Client: What is the target, and where does the binder sit?

Consultant: It is a Paracoccaceae protein containing an alkaline proteinase inhibitor/outer membrane lipoprotein Omp19 domain. The site lies mostly on strands, with some adjoining loops, and mixes hydrophobic and polar residues, including several arginines.

Client: Here is the target sequence: MTRSAAAFLALLCLAAQAQAQVLPDFAGNWDGDGTLTRAGEPAQTFRCRLRIVPLDPREAQFVGRCVTAQGSQSVNYTLTERADGTLIATDRRPLPDTRPTELTGTASAGQLRFSDEDGAGVTLTRDGERLQFLIAGTDDAGPVRGEAVLHMRD

And here is the starting minibinder, 85 residues long: MKRFVKLSDYLTDDDLVEVYDQAIENDPDADAFDASDPDVLIHTIYEKGGKTFYVSMPRPRKSASDNFFFAGLLSNSNLYGFLDD

A model of the two together, with the target as the first chain:
């Protein structure tokens, strides 16, 4: 009778520890095409090459770049996952004479999401060997949205 | 014999995506760039339809925080290069 209660408590402790580490599930080199849409303009090809490089179970580099026919943009953040599922994205290379940017969000099973205080942000969603990459925000011309399906490159 | 040309006079939007992608892939510091060094040029050689384009462009920049994901992608920059055909 008494041994059943001890085994039940040990199982609960193990389950709680397993739920606290989401970042390792996103590690990899991720490449793919999608579309970028800006209000009042035709959709255009949006190509990204992204890398998520583990530093430890709760910290990773999120680096890479995206391109269109009109230009290119780099991504360079350190991601930190707190035990409560809070995700912090810290700017690894801030612009001169600016304060470092820190974006906040959530890390949950199969999804990373983070944004600035105006709601412009990134969502990464795992789907098997695919990674859905969504960026969204607003500029002076209205909503901007980029969406690509990335595949593990190897 | 090389001529200085505007790439969009010869290449489609899909071709221009490839030009940007190749130039960035050729950059050994693509993932480690310093946002404070804005004048680094990267290069590629792009071939299509018996034509060879020698292209140089600025390395991708990190945007300011309020433009994190968009400024570089929507810059409307024209690419120029040397055409050898």
């Amino acid at each position: 009778m008494t041994r059943s209660a001890a085994a039940f408590l040990a199982l609960l402790c193990l389950a709680a520890q397993a739920q606290a580490q989401v970042l390792p599930d996103f590690a990899g080199n991720w490449d793919g095409d999608g579309t970028l849409t800006r209000a009042g303009e035709p959709a255009q090809t949006f190509r990204c090459r992204l890398r998520i490089v583990p530093l430890d179970p709760r910290e990773a580099q999120f680096v890479g770049r995206c391109v269109t026919a009109q230009g290119s943009q780099s991504v360079n953040y350190t991601l930190t996952e707190r035990a409560d599922g809070t995700l912090i994205a810290t700017d690894r290379r801030p612009l001169p004479d600016t304060r470092p940017t820190e974006l906040t969000g959530t890390a949950s099973a199969g999804q990373l999401r983070f944004s600035d205080e105006d709601g412009a942000g990134v969502t990464l969603t795992r789907d098997g060997e695919r990674l859905q990459f969504l960026i969204a925000g607003t500029d002076d011309a209205g909503p901007v949205r980029g969406e690509a399906v990335l595949h593990m490159r190897d | 014999m090389k001529r200085f040309v505007k790439l969009s006079d010869y290449l489609t939007d899909d071709d221009l995506v490839e030009v940007y992608d190749q130039a960035i892939e050729n950059d050994p510091d693509a993932d480690a760039f310093d946002a404070s060094d804005p004048d680094v040029l990267i290069h590629t050689i792009y071939e299509k339809g018996g034509k060879t384009f020698y292209v140089s462009m600025p390395r991708p920049r990190k945007s300011a925080s309020d433009n994190f994901f968009f400024a570089g992608l929507l810059s409307n920059s024209n690419l120029y290069g040397f055409l050898d055909d």

How should I read your answers?

Consultant: Every structure and every change in binding is a computed prediction, not a measurement. Each mutant is made from, and compared with, the best design so far, which I call the working design.

Client: What does D66P do in the binder's second helix?

Consultant: It is predicted to be advantageous. Binder Asp66 only grazes target Asp116, whereas proline rests against target Leu103, Ala120 and Gly121. A nonpolar ring probably suits this patch better than a carboxylate, which is costly to remove from water. Nearby, binder Ser63 gains a backbone hydrogen bond with target Ser74. Pro66 enters the working design.

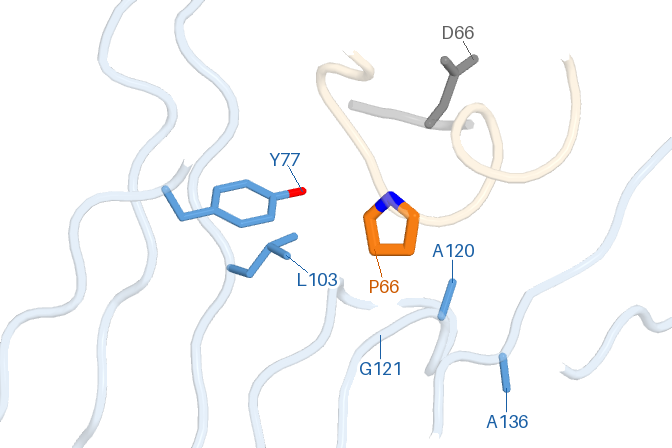
D66P beside target Leu103, Ala120 and Gly121, with the old binder laid onto the new pose, the old side chain gray, the new one orange and target residues blue. Here and below, any dashes link polar atoms that lie close in one sampled model; the description keeps to bonds found in a majority of the models.

Client: And F68E, in the same helix?

Consultant: This edit is predicted to be helpful, and it is kept. Both side chains merely brush target Gln73, and hydrogen bonds elsewhere are both gained and lost, so the contacts offer no clear explanation. Glutamate may simply suit a position outside the interface better than an aromatic ring does.

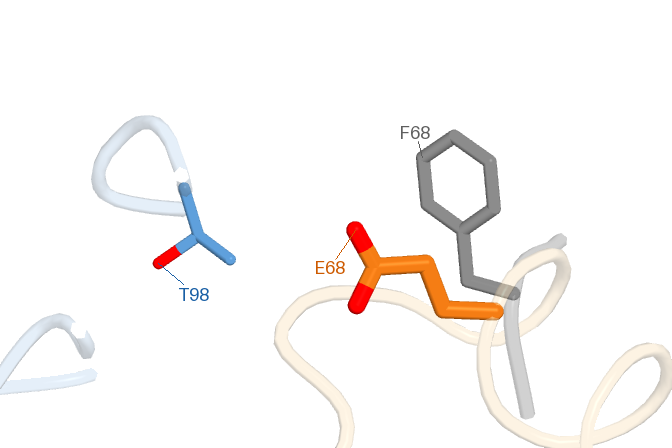
F68E, shown with target Thr98.

Client: What about R61P, in the loop before that helix?

Consultant: It is predicted to be tolerated, with no real change. Either residue makes a backbone hydrogen bond with target Ser74, which suggests that the main chain matters more here than the charge. The working design retains Arg61.

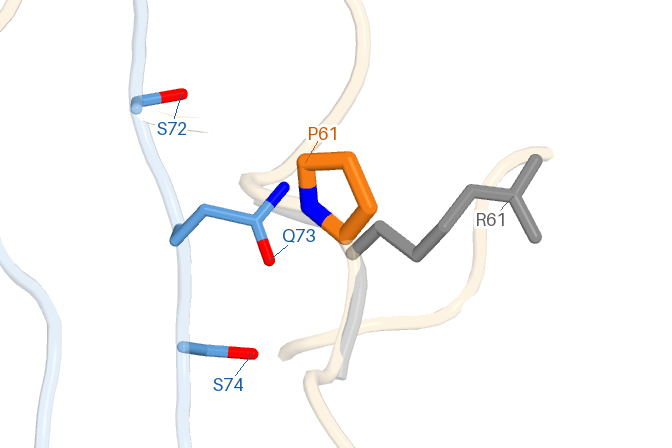
R61P alongside target Ser72, Gln73 and Ser74.

Client: How does L74M fare, at the end of the second helix?

Consultant: The swap is predicted to be harmless but brings no gain, so Leu74 stays. Methionine touches target Leu36, Arg38 and Val144 just as leucine does, and one medium-sized hydrophobic side chain seems to serve as well as the other.

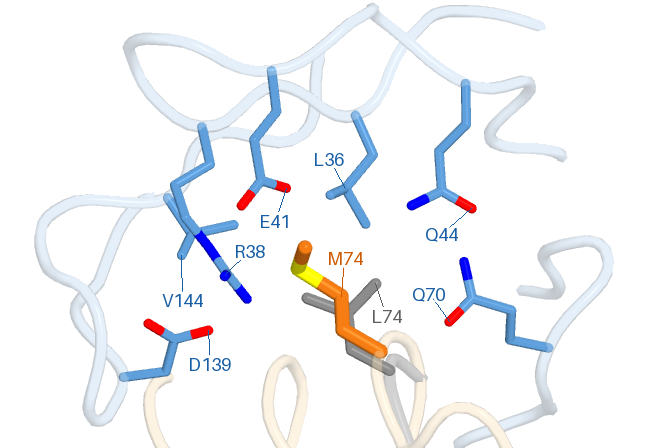
L74M with target Leu36, Arg38 and Val144.

Client: In the first helix, what comes of D21M?

Consultant: That is predicted to be advantageous. Binder Asp21 forms salt bridges with target Arg47 and Arg49. Methionine gives them up and lies against target Arg47, Cys48 and Val67, while binder Asp31 picks up a bridge to target Arg49. I infer that covering this nonpolar surface is worth more than the original charge pairs. Met21 is carried forward.

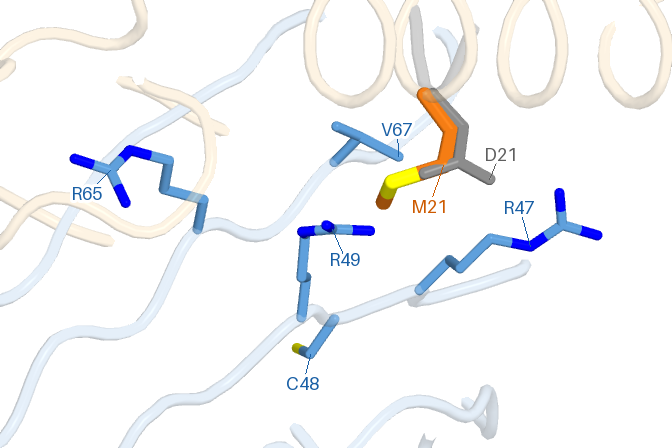
D21M among target Arg47, Cys48, Arg49 and Val67.

Client: And E25S, one helical turn along?

Consultant: It is predicted to be tolerated, leaving things about level. The salt bridge from binder Glu25 to target Arg49 becomes a hydrogen bond to the same residue, apparently an adequate substitute. Glu25 remains in the working design.

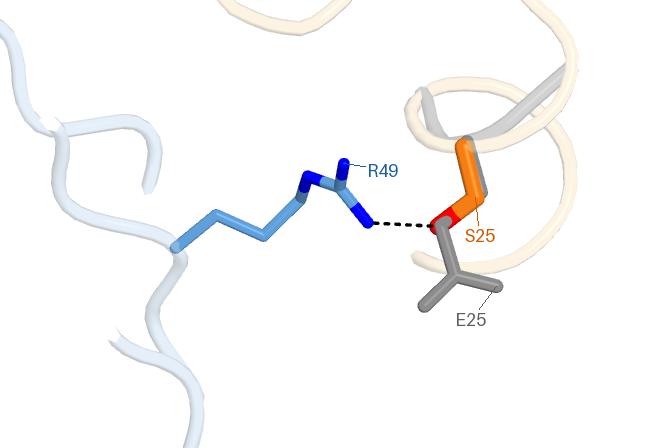
E25S next to target Arg49.

Client: What happens with S63W, in the loop leading to the second helix?

Consultant: This mutant is predicted to be severely damaging and is set aside. Binder Ser63 hydrogen-bonds to the backbone of target Ser74 through both its main chain and its hydroxyl. Tryptophan still touches target Gln73, even hydrogen-bonding to it, but loses those links to Ser74. Its bulk probably keeps the loop from lying close along the strand.

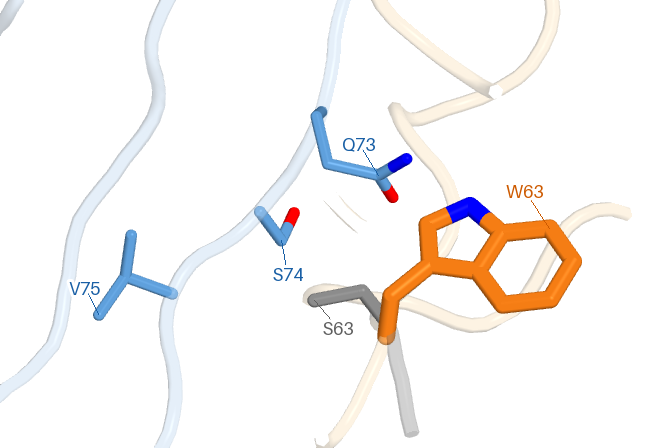
S63W beside target Gln73, Ser74 and Val75.

Client: What about F69S, in the second helix?

Consultant: It is predicted to be harmful. Binder Phe69 nestles among target Phe46, Cys66, Gln73, Ser74, Val75 and Ile135, and serine hardly reaches any of them. That likely leaves a largely hydrophobic pocket unfilled, so Phe69 stays.

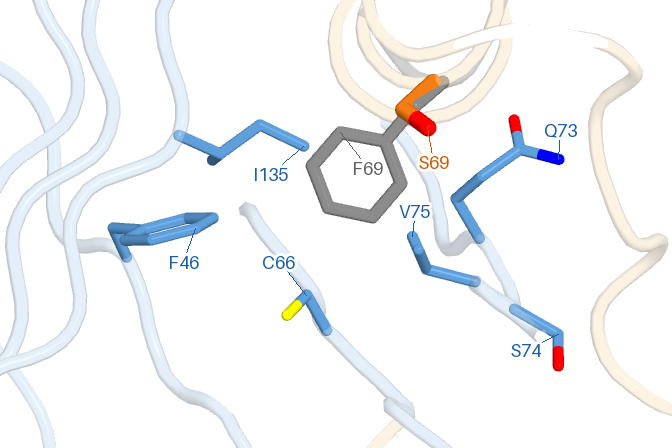
F69S with target Phe46, Cys66, Val75 and Ile135.

Client: And D31S, in the loop after the first helix?

Consultant: The edit is predicted to be damaging and is not kept. Binder Asp31 makes salt bridges with target Arg49 and Arg153 and leans against target Arg51, while serine has no lasting contact. This cluster of positive charges appears to call for an acidic partner.

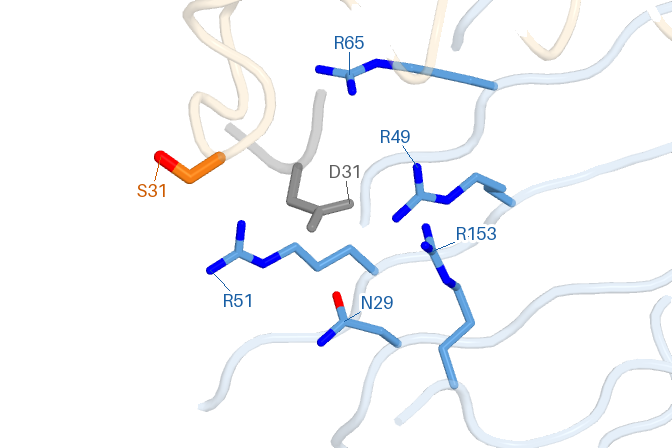
D31S with target Arg49, Arg51 and Arg153.

Client: How does the loop edit P60S turn out?

Consultant: It is predicted to be harmful. Binder Pro60 sits against target Ser72 and Gln73, and serine replaces that fit with hydrogen bonds to the same residues. Those bonds must compete with water, and they may not repay the loss of proline's packing and stiffness. The working design holds on to Pro60.

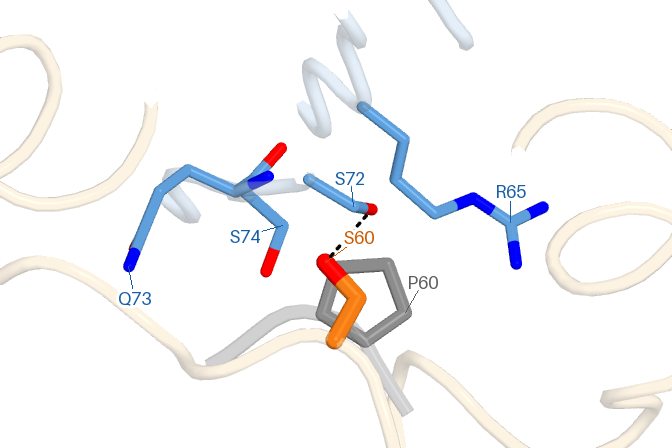
P60S near target Ser72 and Gln73.

Client: What does D13T do, early in the first helix?

Consultant: It is predicted to be harmless, with no benefit either. Both residues touch target Ala69, a contact that does not seem to need the charge. Asp13 stays.

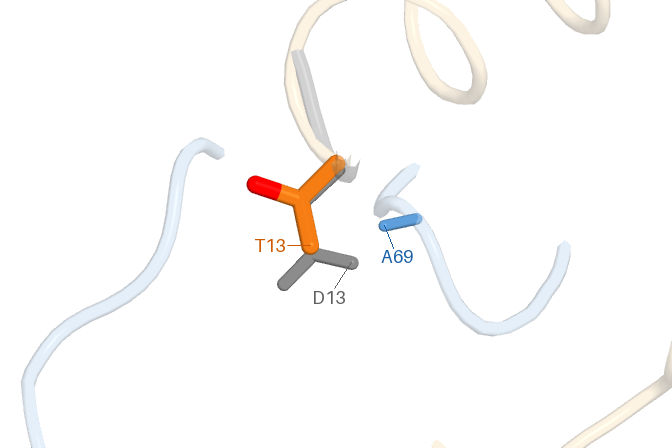
D13T next to target Ala69.

Client: And S77T, in the loop after the second helix?

Consultant: This one is predicted to be tolerated, faring about the same, so Ser77 is retained. The position pairs with target Gln70 through a backbone hydrogen bond, which survives threonine's extra methyl group.

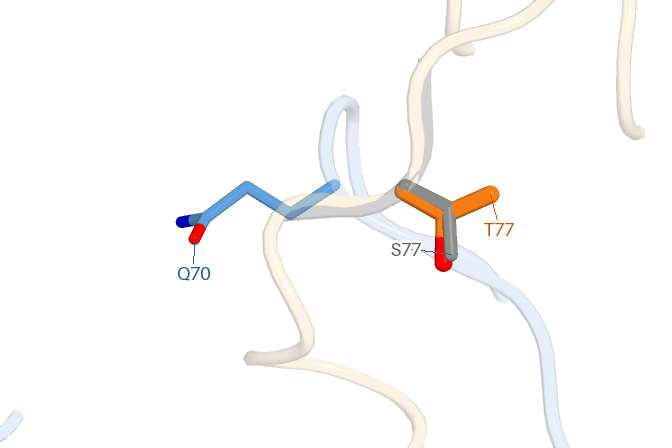
S77T beside target Gln70.

Client: What about Y20T, in the first helix?

Consultant: It is predicted to be harmless, with little net change. Binder Tyr20 spans target Val67, Gln70, Gly71 and Ser72, while threonine reaches only Val67. Either the ring's other contacts add little, or gains elsewhere compensate, such as binder Val17 meeting target Val67. The working design keeps Tyr20.

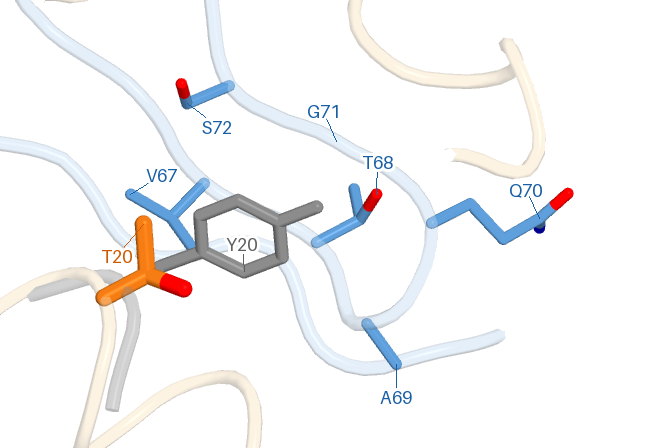
Y20T with target Val67, Gln70, Gly71 and Ser72.

Client: Returning to binder position 21, how does M21E do?

Consultant: It is predicted to be damaging. Glutamate keeps touching target Arg47 and forms a salt bridge with target Arg49, but the contacts with target Cys48 and Val67 vanish, and binder Asp31 loses its own bridge to that Arg49. Both acidic residues trail methionine here, which suggests that nonpolar character, beyond mere length, is what counts. Met21 stays.

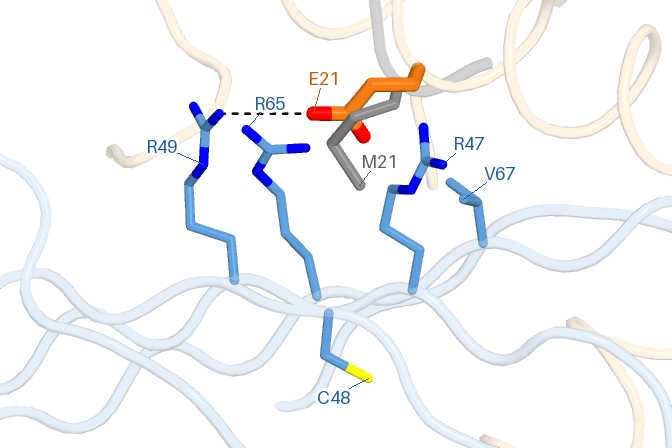
M21E among target Arg47, Cys48, Arg49 and Val67.

Client: And P66I, back in the second helix?

Consultant: Isoleucine is predicted to be tolerated, on a par with proline, which remains. It covers target Leu103, Ala120 and Ile135 as proline does, missing only target Gly121. The advantage over aspartate therefore probably comes from hydrophobic contact more than from proline's special backbone geometry.

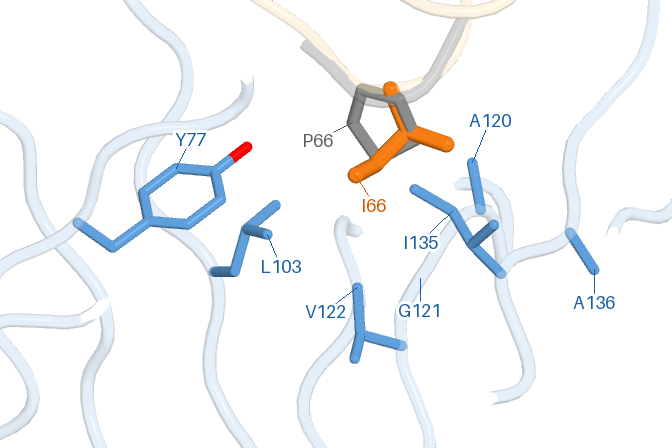
P66I with target Leu103, Ala120, Gly121 and Ile135.

Client: What comes of N76Q, just beyond that helix?

Consultant: It is predicted to be harmless but no improvement. Binder Asn76 has a backbone hydrogen bond with target Gln70, whereas glutamine only skims that residue. The bond looks dispensable, perhaps because binder Ser75 and Ser77 also hold the same target residue. The edit is not adopted.

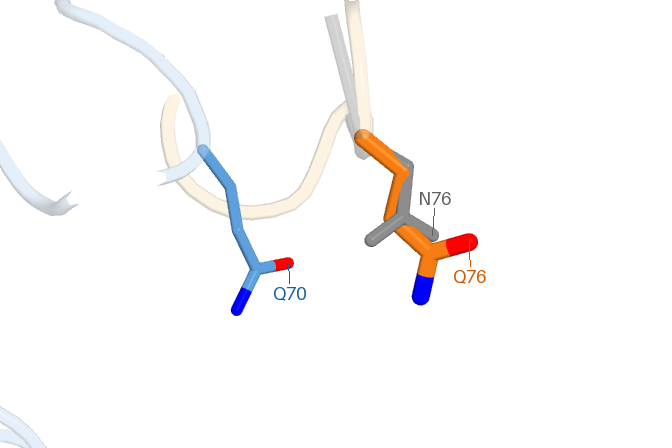
N76Q near target Gln70.

Client: What about L73K, in the second helix?

Consultant: That is predicted to be very harmful. Binder Leu73 is tucked among target Leu36, Phe46, Cys66, Val67, Thr68, Ser72 and Gln73, and its backbone hydrogen-bonds to that threonine. Lysine makes only glancing contact along target Gln70 to Gln73, and the binder's first helix loses contacts too. Burying a charge in this pocket is probably costly enough to shift the binder. Leu73 stays.

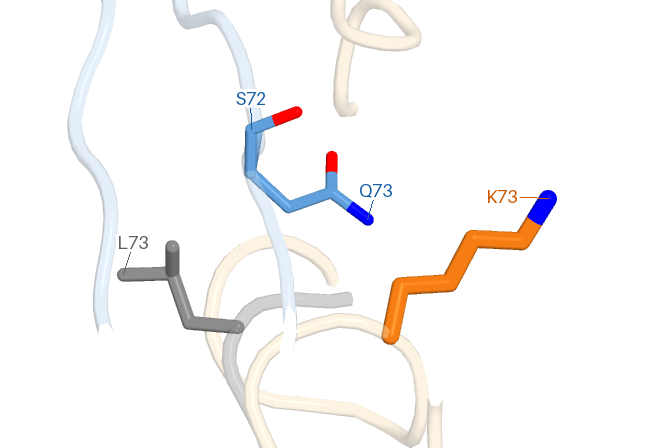
L73K with target Ser72 and Gln73, the old binder laid onto the new pose.

Client: Which design comes out best overall?

Consultant: The working design with D66P, F68E and D21M. It is predicted to be far better than the start, and its interface is modelled with confidence. Its sequence is: MKRFVKLSDYLTDDDLVEVYMQAIENDPDADAFDASDPDVLIHTIYEKGGKTFYVSMPRPRKSASPNEFFAGLLSNSNLYGFLDD

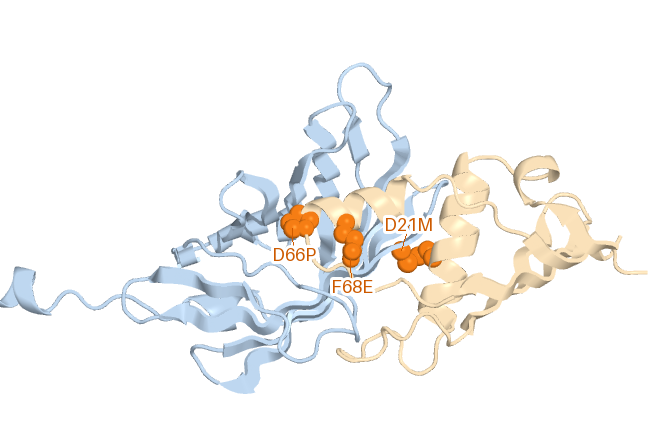
The whole final complex, with the target pale blue, the binder pale orange and the side chains from D21M, D66P and F68E as orange spheres.

Client: So what does this target want from a binder?

Consultant: The predictions favor a hydrophobic face on the second helix: binder Phe69 and Leu73 filling the pocket around target Phe46 and Cys66, and proline or isoleucine at binder position 66 against target Leu103 and Ala120. In the preceding loop, they favor a stiff Pro60 and a small, hydrogen-bonding Ser63 along the target strand from Ser72 to Ser74.

Near the target's arginines, placement matters. Binder position 31 does better with an acid, while position 21 does better with methionine reaching target Val67. Glutamate is preferred to phenylalanine at binder position 68 for unclear reasons, and binder positions 13, 20, 25, 61, 74, 76 and 77 each accept the substitution tried.

On the binder, the predictions argue against acids at 21 or 66, lysine at 73, a bulky residue at 63, and trading Asp31, Pro60 or Phe69 for serine.